# Side-chain replacements in a minibinder against a Streptomyces PASTA domain-containing protein

The target is a PASTA domain-containing protein from Streptomyces.

Target sequence: MSDAEKNEPLPRMSKDKAESWAAHWAGSMARTAEAKLVAGDEKATFTDCLGKGGESADDGRFTLRYSVKAVLPKDRQADGIRAIKDELQKQGFEIQGYRSDPAVKPVNLVDARHPKDRQAVTAEDLDDTSILLVVRTPCLLPPDAEQQEF

Starting minibinder: MTEQERKYLEENKERLRKAVEAFKKENPEYAKLAEEAMKEVFKFIYVNDIGNMTPFEMERLFRALLRRKIRKAQ

Computed backbone of the complex, before any changes:
């Protein structure tokens, strides 16, 4: 692995803005599916992102995983997840996985990644009354951090 | 973690275990690294308290960790 590859400039965004940005996408998926977000269920998990060779850094870089439930009755879940898939495709996401198959659990899922923005999203059945919406950011640096070289 | 999250998580972990066993049978030369990568997925979940990690997310993380381990072994 070359020094240039492991030291590529990281995109910059504060944790607060990353969370707001992730919440925006989760809300968009919920509206598309005609599902109602469950207030108070939002969970933001910030984790360290490693260098391509497994290097850790102390410069404040992070990845965000944002999740939230949305109410959607079982008989509407297939249509809701399909609508999310169709809208993500319109927005330029590449569909990494899609299923609507009663023989397999979860019955309905979509997983997508935006090739340019590098974000990833997942929507899938959680139980008979709800779906789970997940948004993941790429590795980000806070705006004021100095990127550590490896 | 709620009891509902624990049940969901354990079911998803079992799905990953089955997928990894199938991978190991198809790729015996990577079996040890695959087992290590799977255990690192589970550690990541507990360390970060991600009780609702989905099966697709687990498989994605597994593949990323395995690819990294194979590159380090070369």

Every structure and outcome here is a computed view of the interface, not a laboratory measurement.

## Mutant 1

We change the binder's glutamate 57 to isoleucine and lysine 72 to arginine, both in helix 3. Glu57 forms a salt bridge with target Arg65, while Lys72 only grazes target Gly53.

Applied to the starting design, the pair is predicted to disfavor binding strongly. The mutant cannot be placed reliably on the target. Losing the charged partner of Arg65 is the likelier cause, though the replacements are not separated.

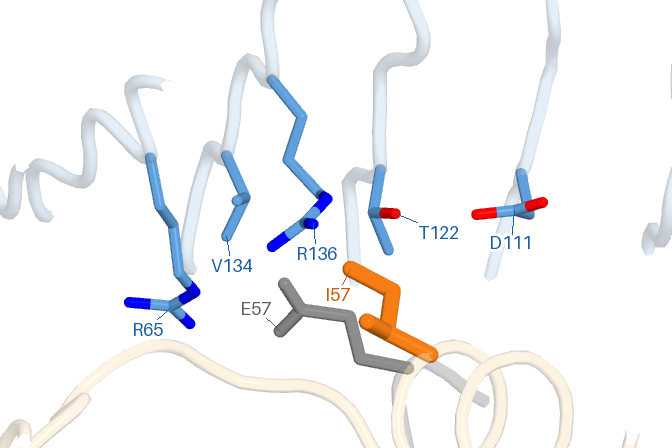
Glutamate 57 to isoleucine, laid onto the earlier design's pose near target Arg65, with the old side chain gray, the new one orange and target residues blue. In every panel, a dashed line is a polar contact in that particular model; some don't hold up in repeat predictions, and the text doesn't count them.

## Mutant 2

In helix 1, we change arginine 15 to lysine. The arginine lies against Lys105, in a target loop, and hydrogen-bonds to its backbone.

This variant brings no predicted gain or loss. Lysine keeps the backbone bond but gives up the packing, and binder Gln4 loses its bond to target Asp127. Neither loss seems to matter much here.

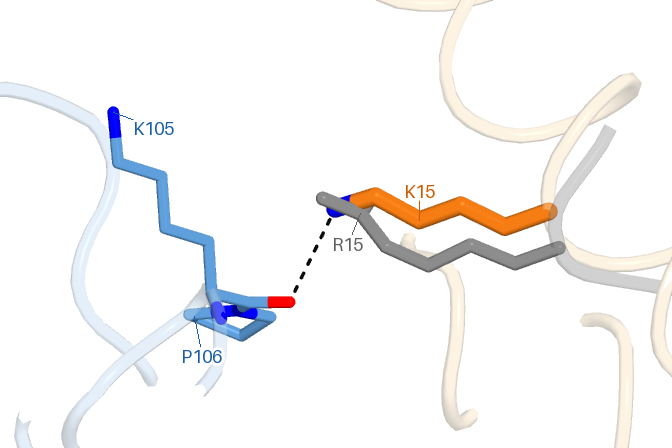
Arginine 15 to lysine, with target Lys105 and Pro106.

## Mutant 3

Near the start of helix 3, we change phenylalanine 56 to arginine. The ring rests on the target's strand residues Gln96, Gly97, Leu109 and Asp111.

Once this replacement is made, the predicted interaction is strengthened, and the mutant becomes the running best. Arg56 still lies against Leu109 and adds a salt bridge to Asp111. Arginine probably suits this mixed patch because its aliphatic stem covers the leucine while its tip pairs with the carboxylate. The gain comes despite binder Glu5 approaching the like-charged target Asp41.

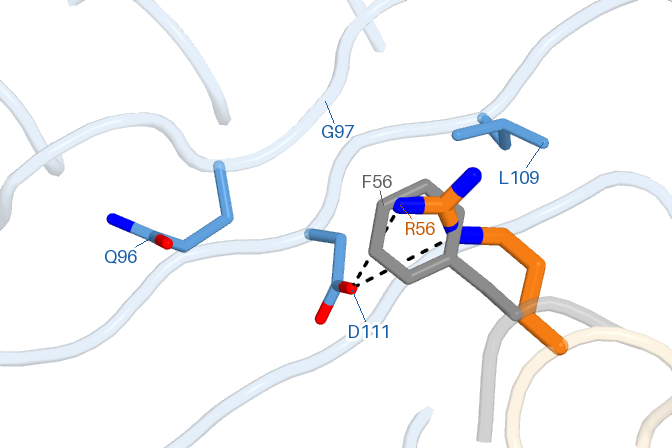
Phenylalanine 56 to arginine, with target Gln96, Gly97, Leu109 and Asp111.

## Mutant 4

We change proline 55 to asparagine and glutamate 57 to valine. Pro55 begins helix 3 and brushes target Glu124; Glu57 lies against target Arg65 and pairs with its charge.

When these are applied, contact with the target should weaken sharply. No dependable arrangement of the complex emerges. As in mutant 1, a branched hydrophobic residue replaces the partner of Arg65, which adds to the suspicion that the acid matters, although losing the proline could contribute.

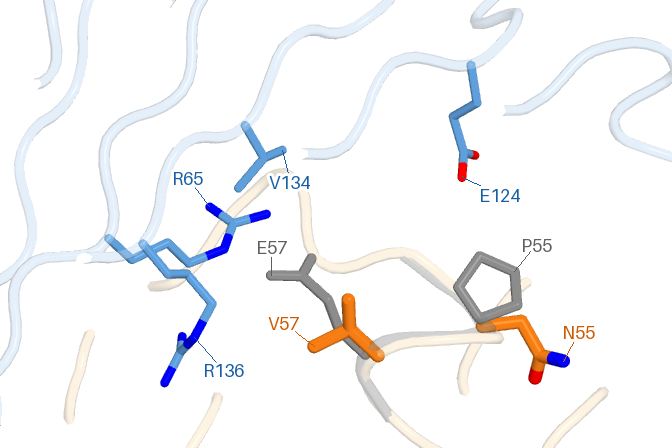
Glutamate 57 to valine and proline 55 to asparagine, laid onto the earlier design's pose near target Arg65 and Glu124.

## Mutant 5

Here we change arginine 15 to methionine and asparagine 52 to tyrosine. Arg15 bonds to the backbone of target Lys105. Asn52, in the loop between helices 2 and 3, hydrogen-bonds to target Arg65 through both backbone and side chain, bonds to Ser67 and touches Leu132.

Applied to the running best, the pair is predicted to be binding-neutral, so it is not kept. Met15 finds no lasting contact. Tyr52 retains the backbone bond to Arg65 and spreads over target Lys69, Leu126 and Leu132, so new packing may offset the lost side-chain bonds.

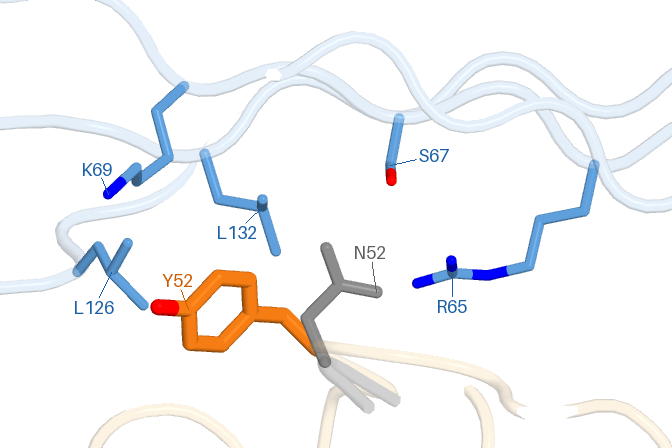
Asparagine 52 to tyrosine, with target Arg65, Ser67, Lys69, Leu126 and Leu132.

## Mutant 6

Late in helix 3, we change arginine 68 to alanine. In the running best, this arginine just reaches Gly54 in a target loop.

The alanine variant is predicted to bind about as well and is set aside. Ala68 makes only glancing contact with target Gly53. That so much side chain can go suggests it contributes little.

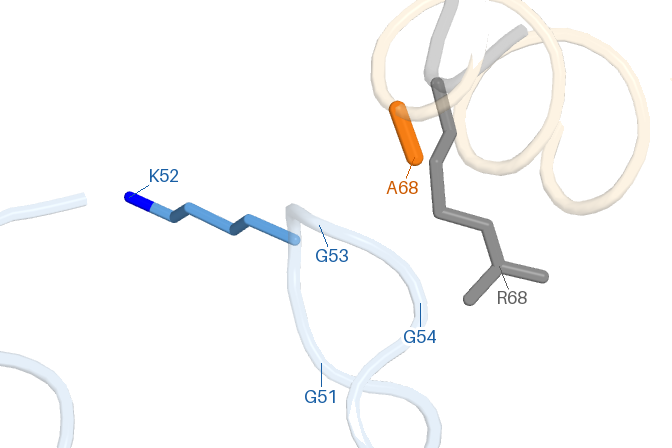
Arginine 68 to alanine, beside the target loop from Gly51 to Gly54.

## Mutant 7

We change valine 47 to lysine, in helix 2, and isoleucine 50 to leucine, in the following loop. Val47 has no persistent target contact, while Ile50 sits against target Thr45 and Arg65.

Once both are made, the modelled interaction is strengthened, and this becomes the running best, carrying Lys47, Leu50 and Arg56. Lys47 also stays clear of the target, and Leu50 has the same neighbors as isoleucine. Binder Glu5 no longer crowds target Asp41, which may help, but the direct contacts do not explain the gain, and neither replacement can take sole credit.

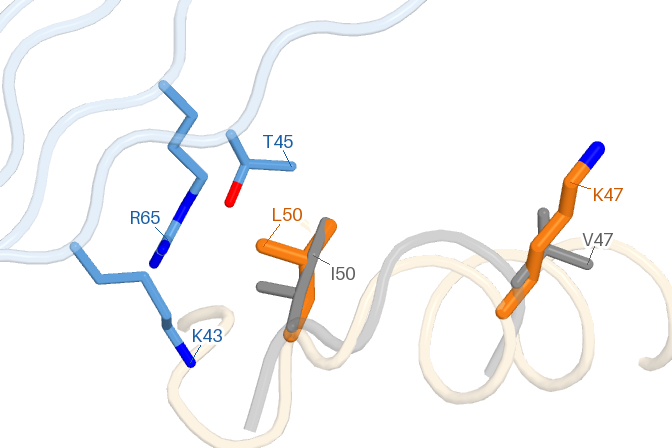
Isoleucine 50 to leucine and valine 47 to lysine, with target Lys43, Thr45 and Arg65.

## Mutant 8

We change glutamine 4 to arginine and arginine 56 to glycine. Gln4, early in helix 1, hydrogen-bonds to target Lys69 and Asp127. Arg56 now bonds to the backbone of target Gln96 as well as engaging Leu109 and Asp111.

With these applied, contact with the target should weaken, so the running best stands. Arg4 forms a salt bridge with Asp127 but loses the bond to Lys69, and Gly56 leaves its patch uncovered. Either could be costly, and a new salt bridge from binder Asp49 to target Lys43 does not compensate.

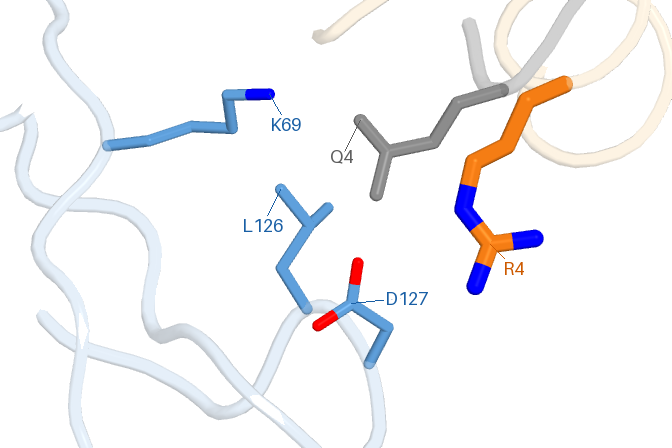
Glutamine 4 to arginine, with target Lys69, Leu126 and Asp127.

## Mutant 9

Next we change arginine 15 to asparagine and proline 55 to histidine. The old residues supply the bond to the target's Lys105 backbone and a light touch on its Glu124, respectively.

Applied to the running best, the pair is computed to be binding-neutral and is not carried forward. Neither new residue holds a target contact, so both positions appear tolerant. Since the proline can go here, Glu57 looks the more likely explanation for mutant 4.

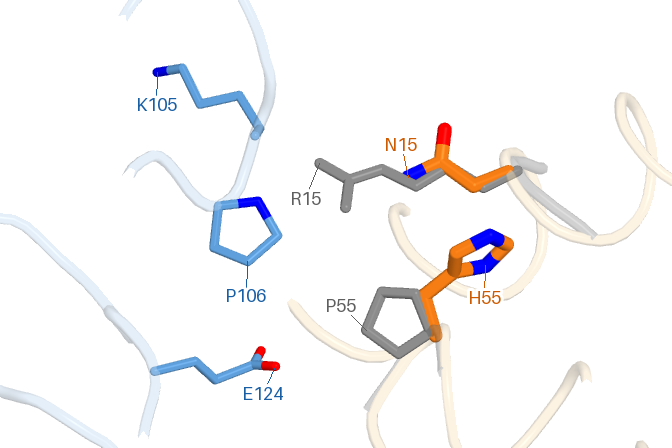
Arginine 15 to asparagine and proline 55 to histidine, with target Lys105, Pro106 and Glu124.

## Mutant 10

We change leucine 50 to phenylalanine and, in helix 3, arginine 60 to glutamate. Leu50 nestles against target Thr45 and Arg65, and Arg60 forms a salt bridge with target Asp111.

We drop this variant, which is predicted to bind far worse. Phe50 extends its contacts to target Thr47, and Glu60 pairs with target Arg136 instead of Asp111. The ring may be too bulky, or the charge reversal may upset the basic pair, Arg56 and Arg60, that serves Asp111; we cannot tell which.

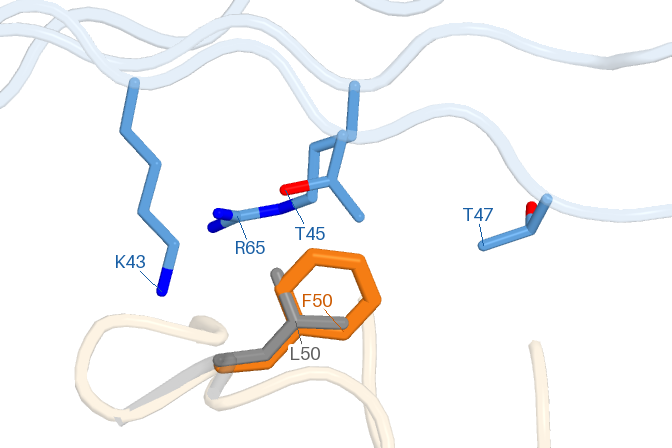
Leucine 50 to phenylalanine, with target Lys43, Thr45, Thr47 and Arg65.

## Mutant 11

We change asparagine 52 to glutamate alone. This loop residue hydrogen-bonds to target Arg65 and Ser67 and rests on Leu132.

Once the replacement is made, the predicted interaction is severely undermined. Glu52 only skims those residues, and even the backbone bond to Arg65 disappears. An acid might look attractive beside an arginine, but a carboxylate cannot donate hydrogen bonds and is costly to bury near leucine. Tyrosine, which is neutral, kept the backbone bond in mutant 5, suggesting that charge is more of a problem than size.

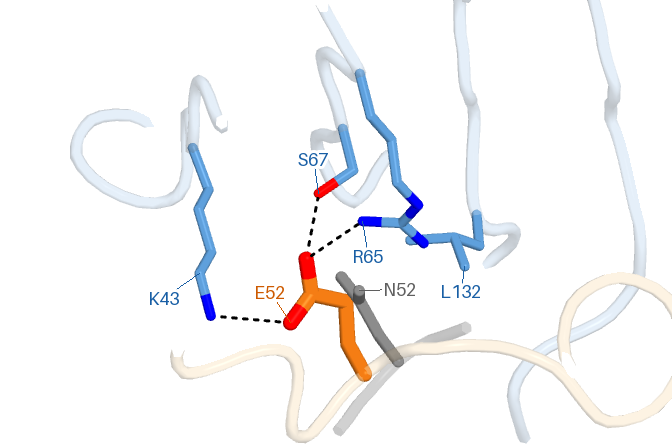
Asparagine 52 to glutamate, with target Lys43, Arg65, Ser67 and Leu132.

## Mutant 12

Near the end of helix 3, we change arginine 71 to lysine. The arginine lies against target Gly53 and hydrogen-bonds to its backbone.

When this is applied, contact with the target should persist at about the same strength, and the running best stays. Lys71 leaves Gly53 and merely brushes target Met1, so the backbone bond seems dispensable.

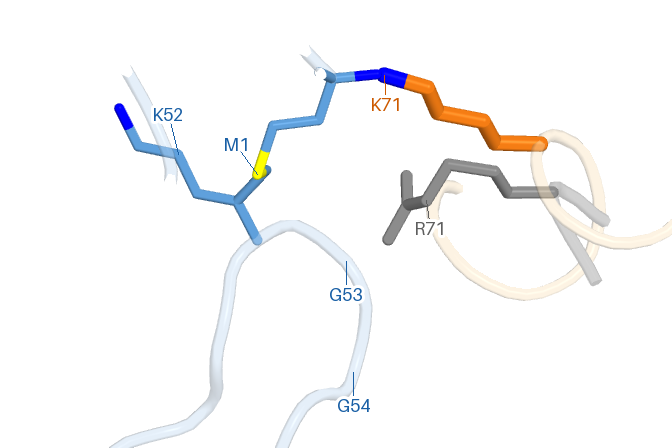
Arginine 71 to lysine, with target Met1 and the loop around Gly53.

## Mutant 13

We now change arginine 71 to phenylalanine, putting a ring where the arginine meets target Gly53.

Applied to the running best, this is predicted to be binding-neutral, and it is not kept. Phe71 only grazes Gly53. With both hydrogen bond and charge removed at no evident cost, the position looks peripheral.

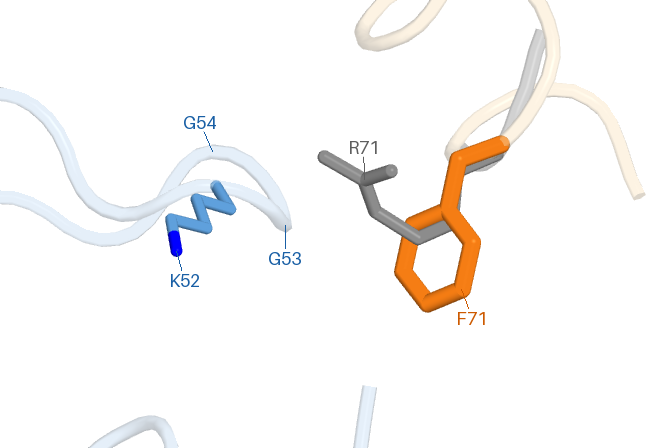
Arginine 71 to phenylalanine, with target Lys52, Gly53 and Gly54.

## Mutant 14

We change glutamine 4 to arginine by itself. The glutamine spans the oppositely charged target residues Lys69 and Asp127.

This variant is predicted to bind worse and is dropped. Arg4 gains the salt bridge to Asp127 but brings positive charge close to Lys69. A neutral amide, able to donate and accept hydrogen bonds, probably suits the pair better. This replacement alone could account for mutant 8, leaving the cost of Gly56 unresolved.

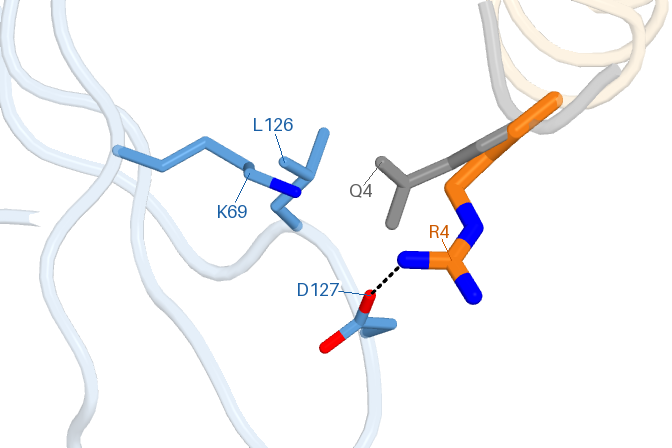
Glutamine 4 to arginine, with target Lys69, Leu126 and Asp127.

## Mutant 15

We combine glutamine 4 to arginine with glutamate 5 to isoleucine, next door in helix 1. Gln4 bonds to target Lys69 and Asp127, and in the running best Glu5 forms a salt bridge with target Lys43.

Once both are made, the modelled interaction is undermined. Arg4 again pairs with Asp127 without bonding to Lys69, Ile5 just reaches target Leu126, and binder Asp49 takes over the salt bridge to Lys43. Isoleucine does not rescue the arginine, but shows no clear added penalty.

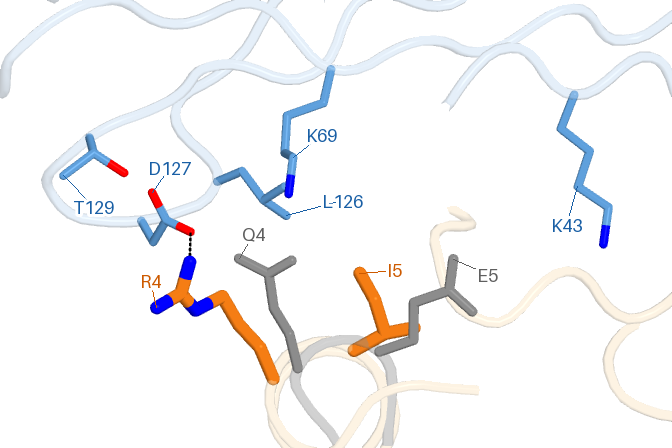
Glutamine 4 to arginine and glutamate 5 to isoleucine, with target Lys43, Lys69, Leu126 and Asp127.

## Mutant 16

Within the binder's loop, we change leucine 50 to valine and threonine 54 to tyrosine. Leu50 touches target Thr45 and Arg65, and Thr54 rests against target Glu124.

With these applied, contact with the target should weaken greatly. Val50 keeps Thr45 but falls short of Arg65. Tyr54 spreads over target Thr122, Glu124, Leu132 and Val134 and bonds to the Leu132 backbone. Despite that broader footprint, the ring may disturb the loop's seating, or the shorter valine may leave a gap.

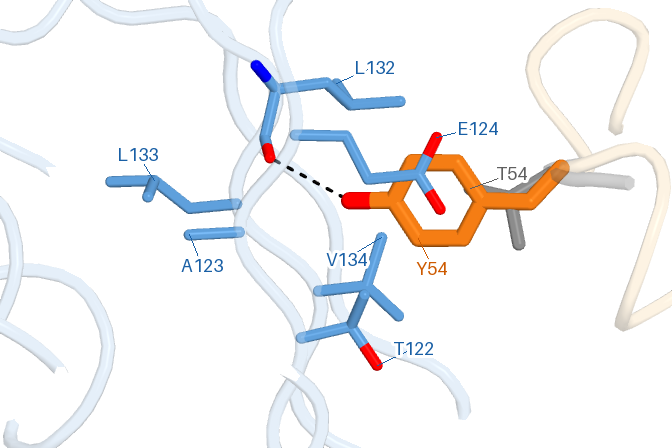
Threonine 54 to tyrosine, with target Thr122, Glu124, Leu132 and Val134.

## Mutant 17

At the end of helix 2, we change asparagine 48 to aspartate. The asparagine makes only light contact with target Thr45 and Thr47.

Applied to the running best, this is predicted to disfavor binding strongly. Asp48 touches the same threonines just as lightly, but binder Leu50 loses contact with target Arg65, and binder Asp49 gains a salt bridge to target Lys43. A second acid beside Asp49 may shift the loop, although the residue's own contacts do not explain so large an effect.

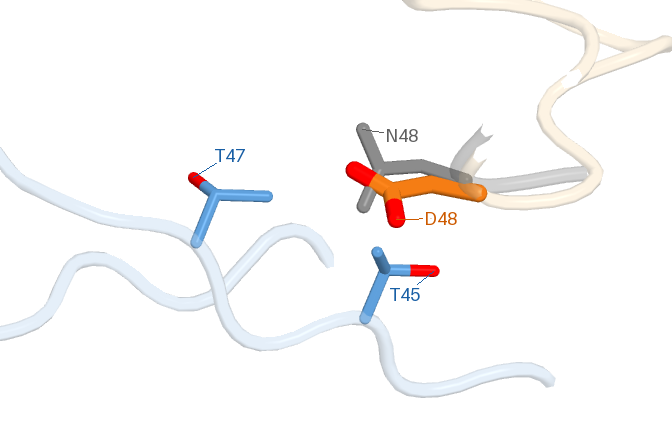
Asparagine 48 to aspartate, with target Thr45 and Thr47.

## Mutant 18

We change glutamate 5 to serine and, in helix 2, phenylalanine 44 to leucine. Glu5 pairs with target Lys43, and Phe44 leans on target Thr47.

The variant is predicted to bind worse, so we drop it. Neither shorter side chain keeps a target contact, and binder Asp49 again pairs with Lys43 without making up the difference. Lost cover over Thr47 is a plausible cause, but the missing Glu5 charge could share the blame.

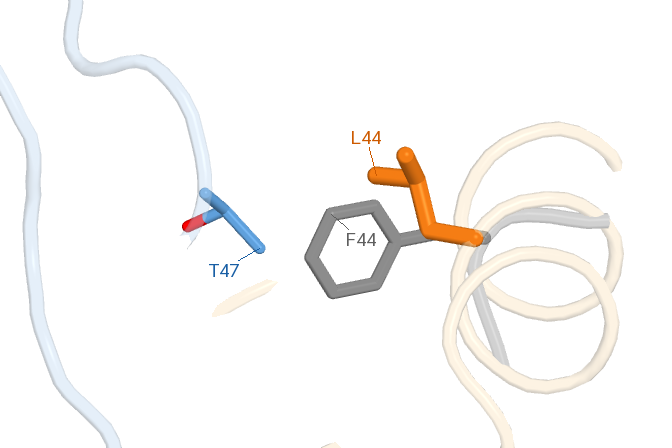
Phenylalanine 44 to leucine, with target Thr47.

## Mutant 19

We change threonine 54 to tyrosine and glutamate 57 to threonine. Thr54 sits against target Glu124, and Glu57 makes its salt bridge with target Arg65.

Once both are made, the predicted interaction is severely undermined, and the binder has no trustworthy position on the target. Tyr54 still allowed a defined complex in mutant 16, whereas every mutant lacking Glu57 loses one. That points to the glutamate, though it is never replaced alone.

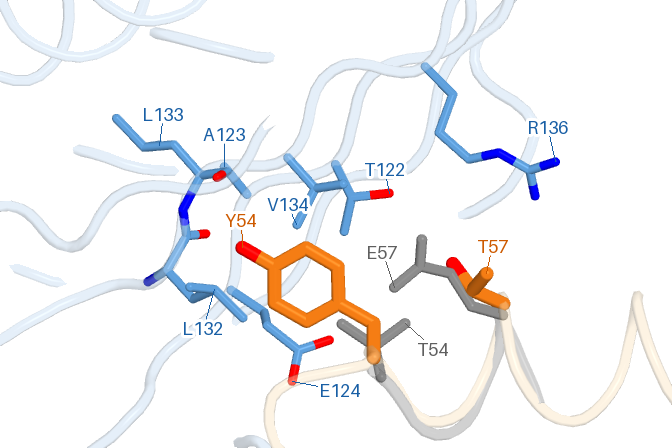
Threonine 54 to tyrosine and glutamate 57 to threonine, laid onto the earlier design's pose near target Glu124, Leu132, Val134 and Arg136.

## The final design

The overall best is mutant 7, which carries phenylalanine 56 to arginine, valine 47 to lysine and isoleucine 50 to leucine. It is predicted to bind far better than the start, with a confidently modelled interface.

Final sequence: MTEQERKYLEENKERLRKAVEAFKKENPEYAKLAEEAMKEVFKFIYKNDLGNMTPREMERLFRALLRRKIRKAQ

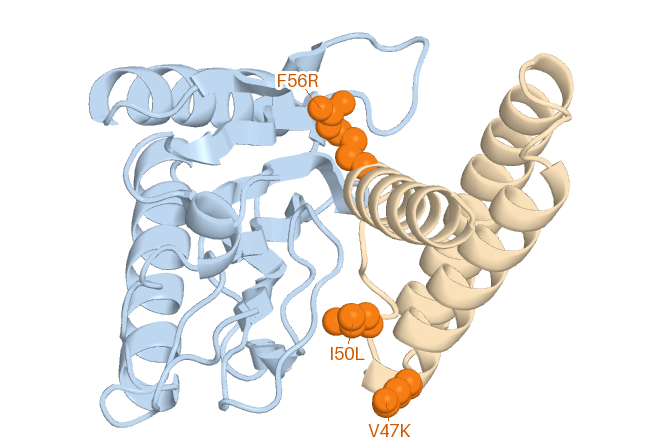
The whole final complex, with the target pale blue, the binder pale orange and the side chains that differ from the start as orange spheres.

## What this target wants

The predictions favor a binder that gathers its loop and the start of helix 3 around Arg65 on the target's strands. That means glutamate at binder position 57 for the salt bridge, leucine at 50 against target Thr45 and Arg65, and a neutral residue at 52 that preserves the backbone bond to Arg65, with asparagine also bonding to target Ser67. Arginine at 56 is the clearest single gain, matching target Leu109 and Asp111. Binder Lys47 accompanies a gain without a direct contact.

Around this center, the predictions favor glutamine at 4, between target Lys69 and Asp127, and asparagine at 48. Binder Glu5, Phe44, Thr54 and Arg60 are worth retaining, though that evidence comes from paired replacements. Binder Tyr8, against target Glu124 and Leu126, and the backbone bond from binder Asp49 to target Lys43 are present at both start and finish but go untested. Positions 15, 55, 68 and 71 appear forgiving.

The predictions argue against aspartate at 48, glutamate at 52 and arginine at 4, and, less directly, against removing the acid at 57, putting tyrosine at 54, or using valine or phenylalanine at 50. A new salt bridge or a larger footprint is no guarantee of better predicted binding, since each side chain also has to suit the neighboring charges and the space available.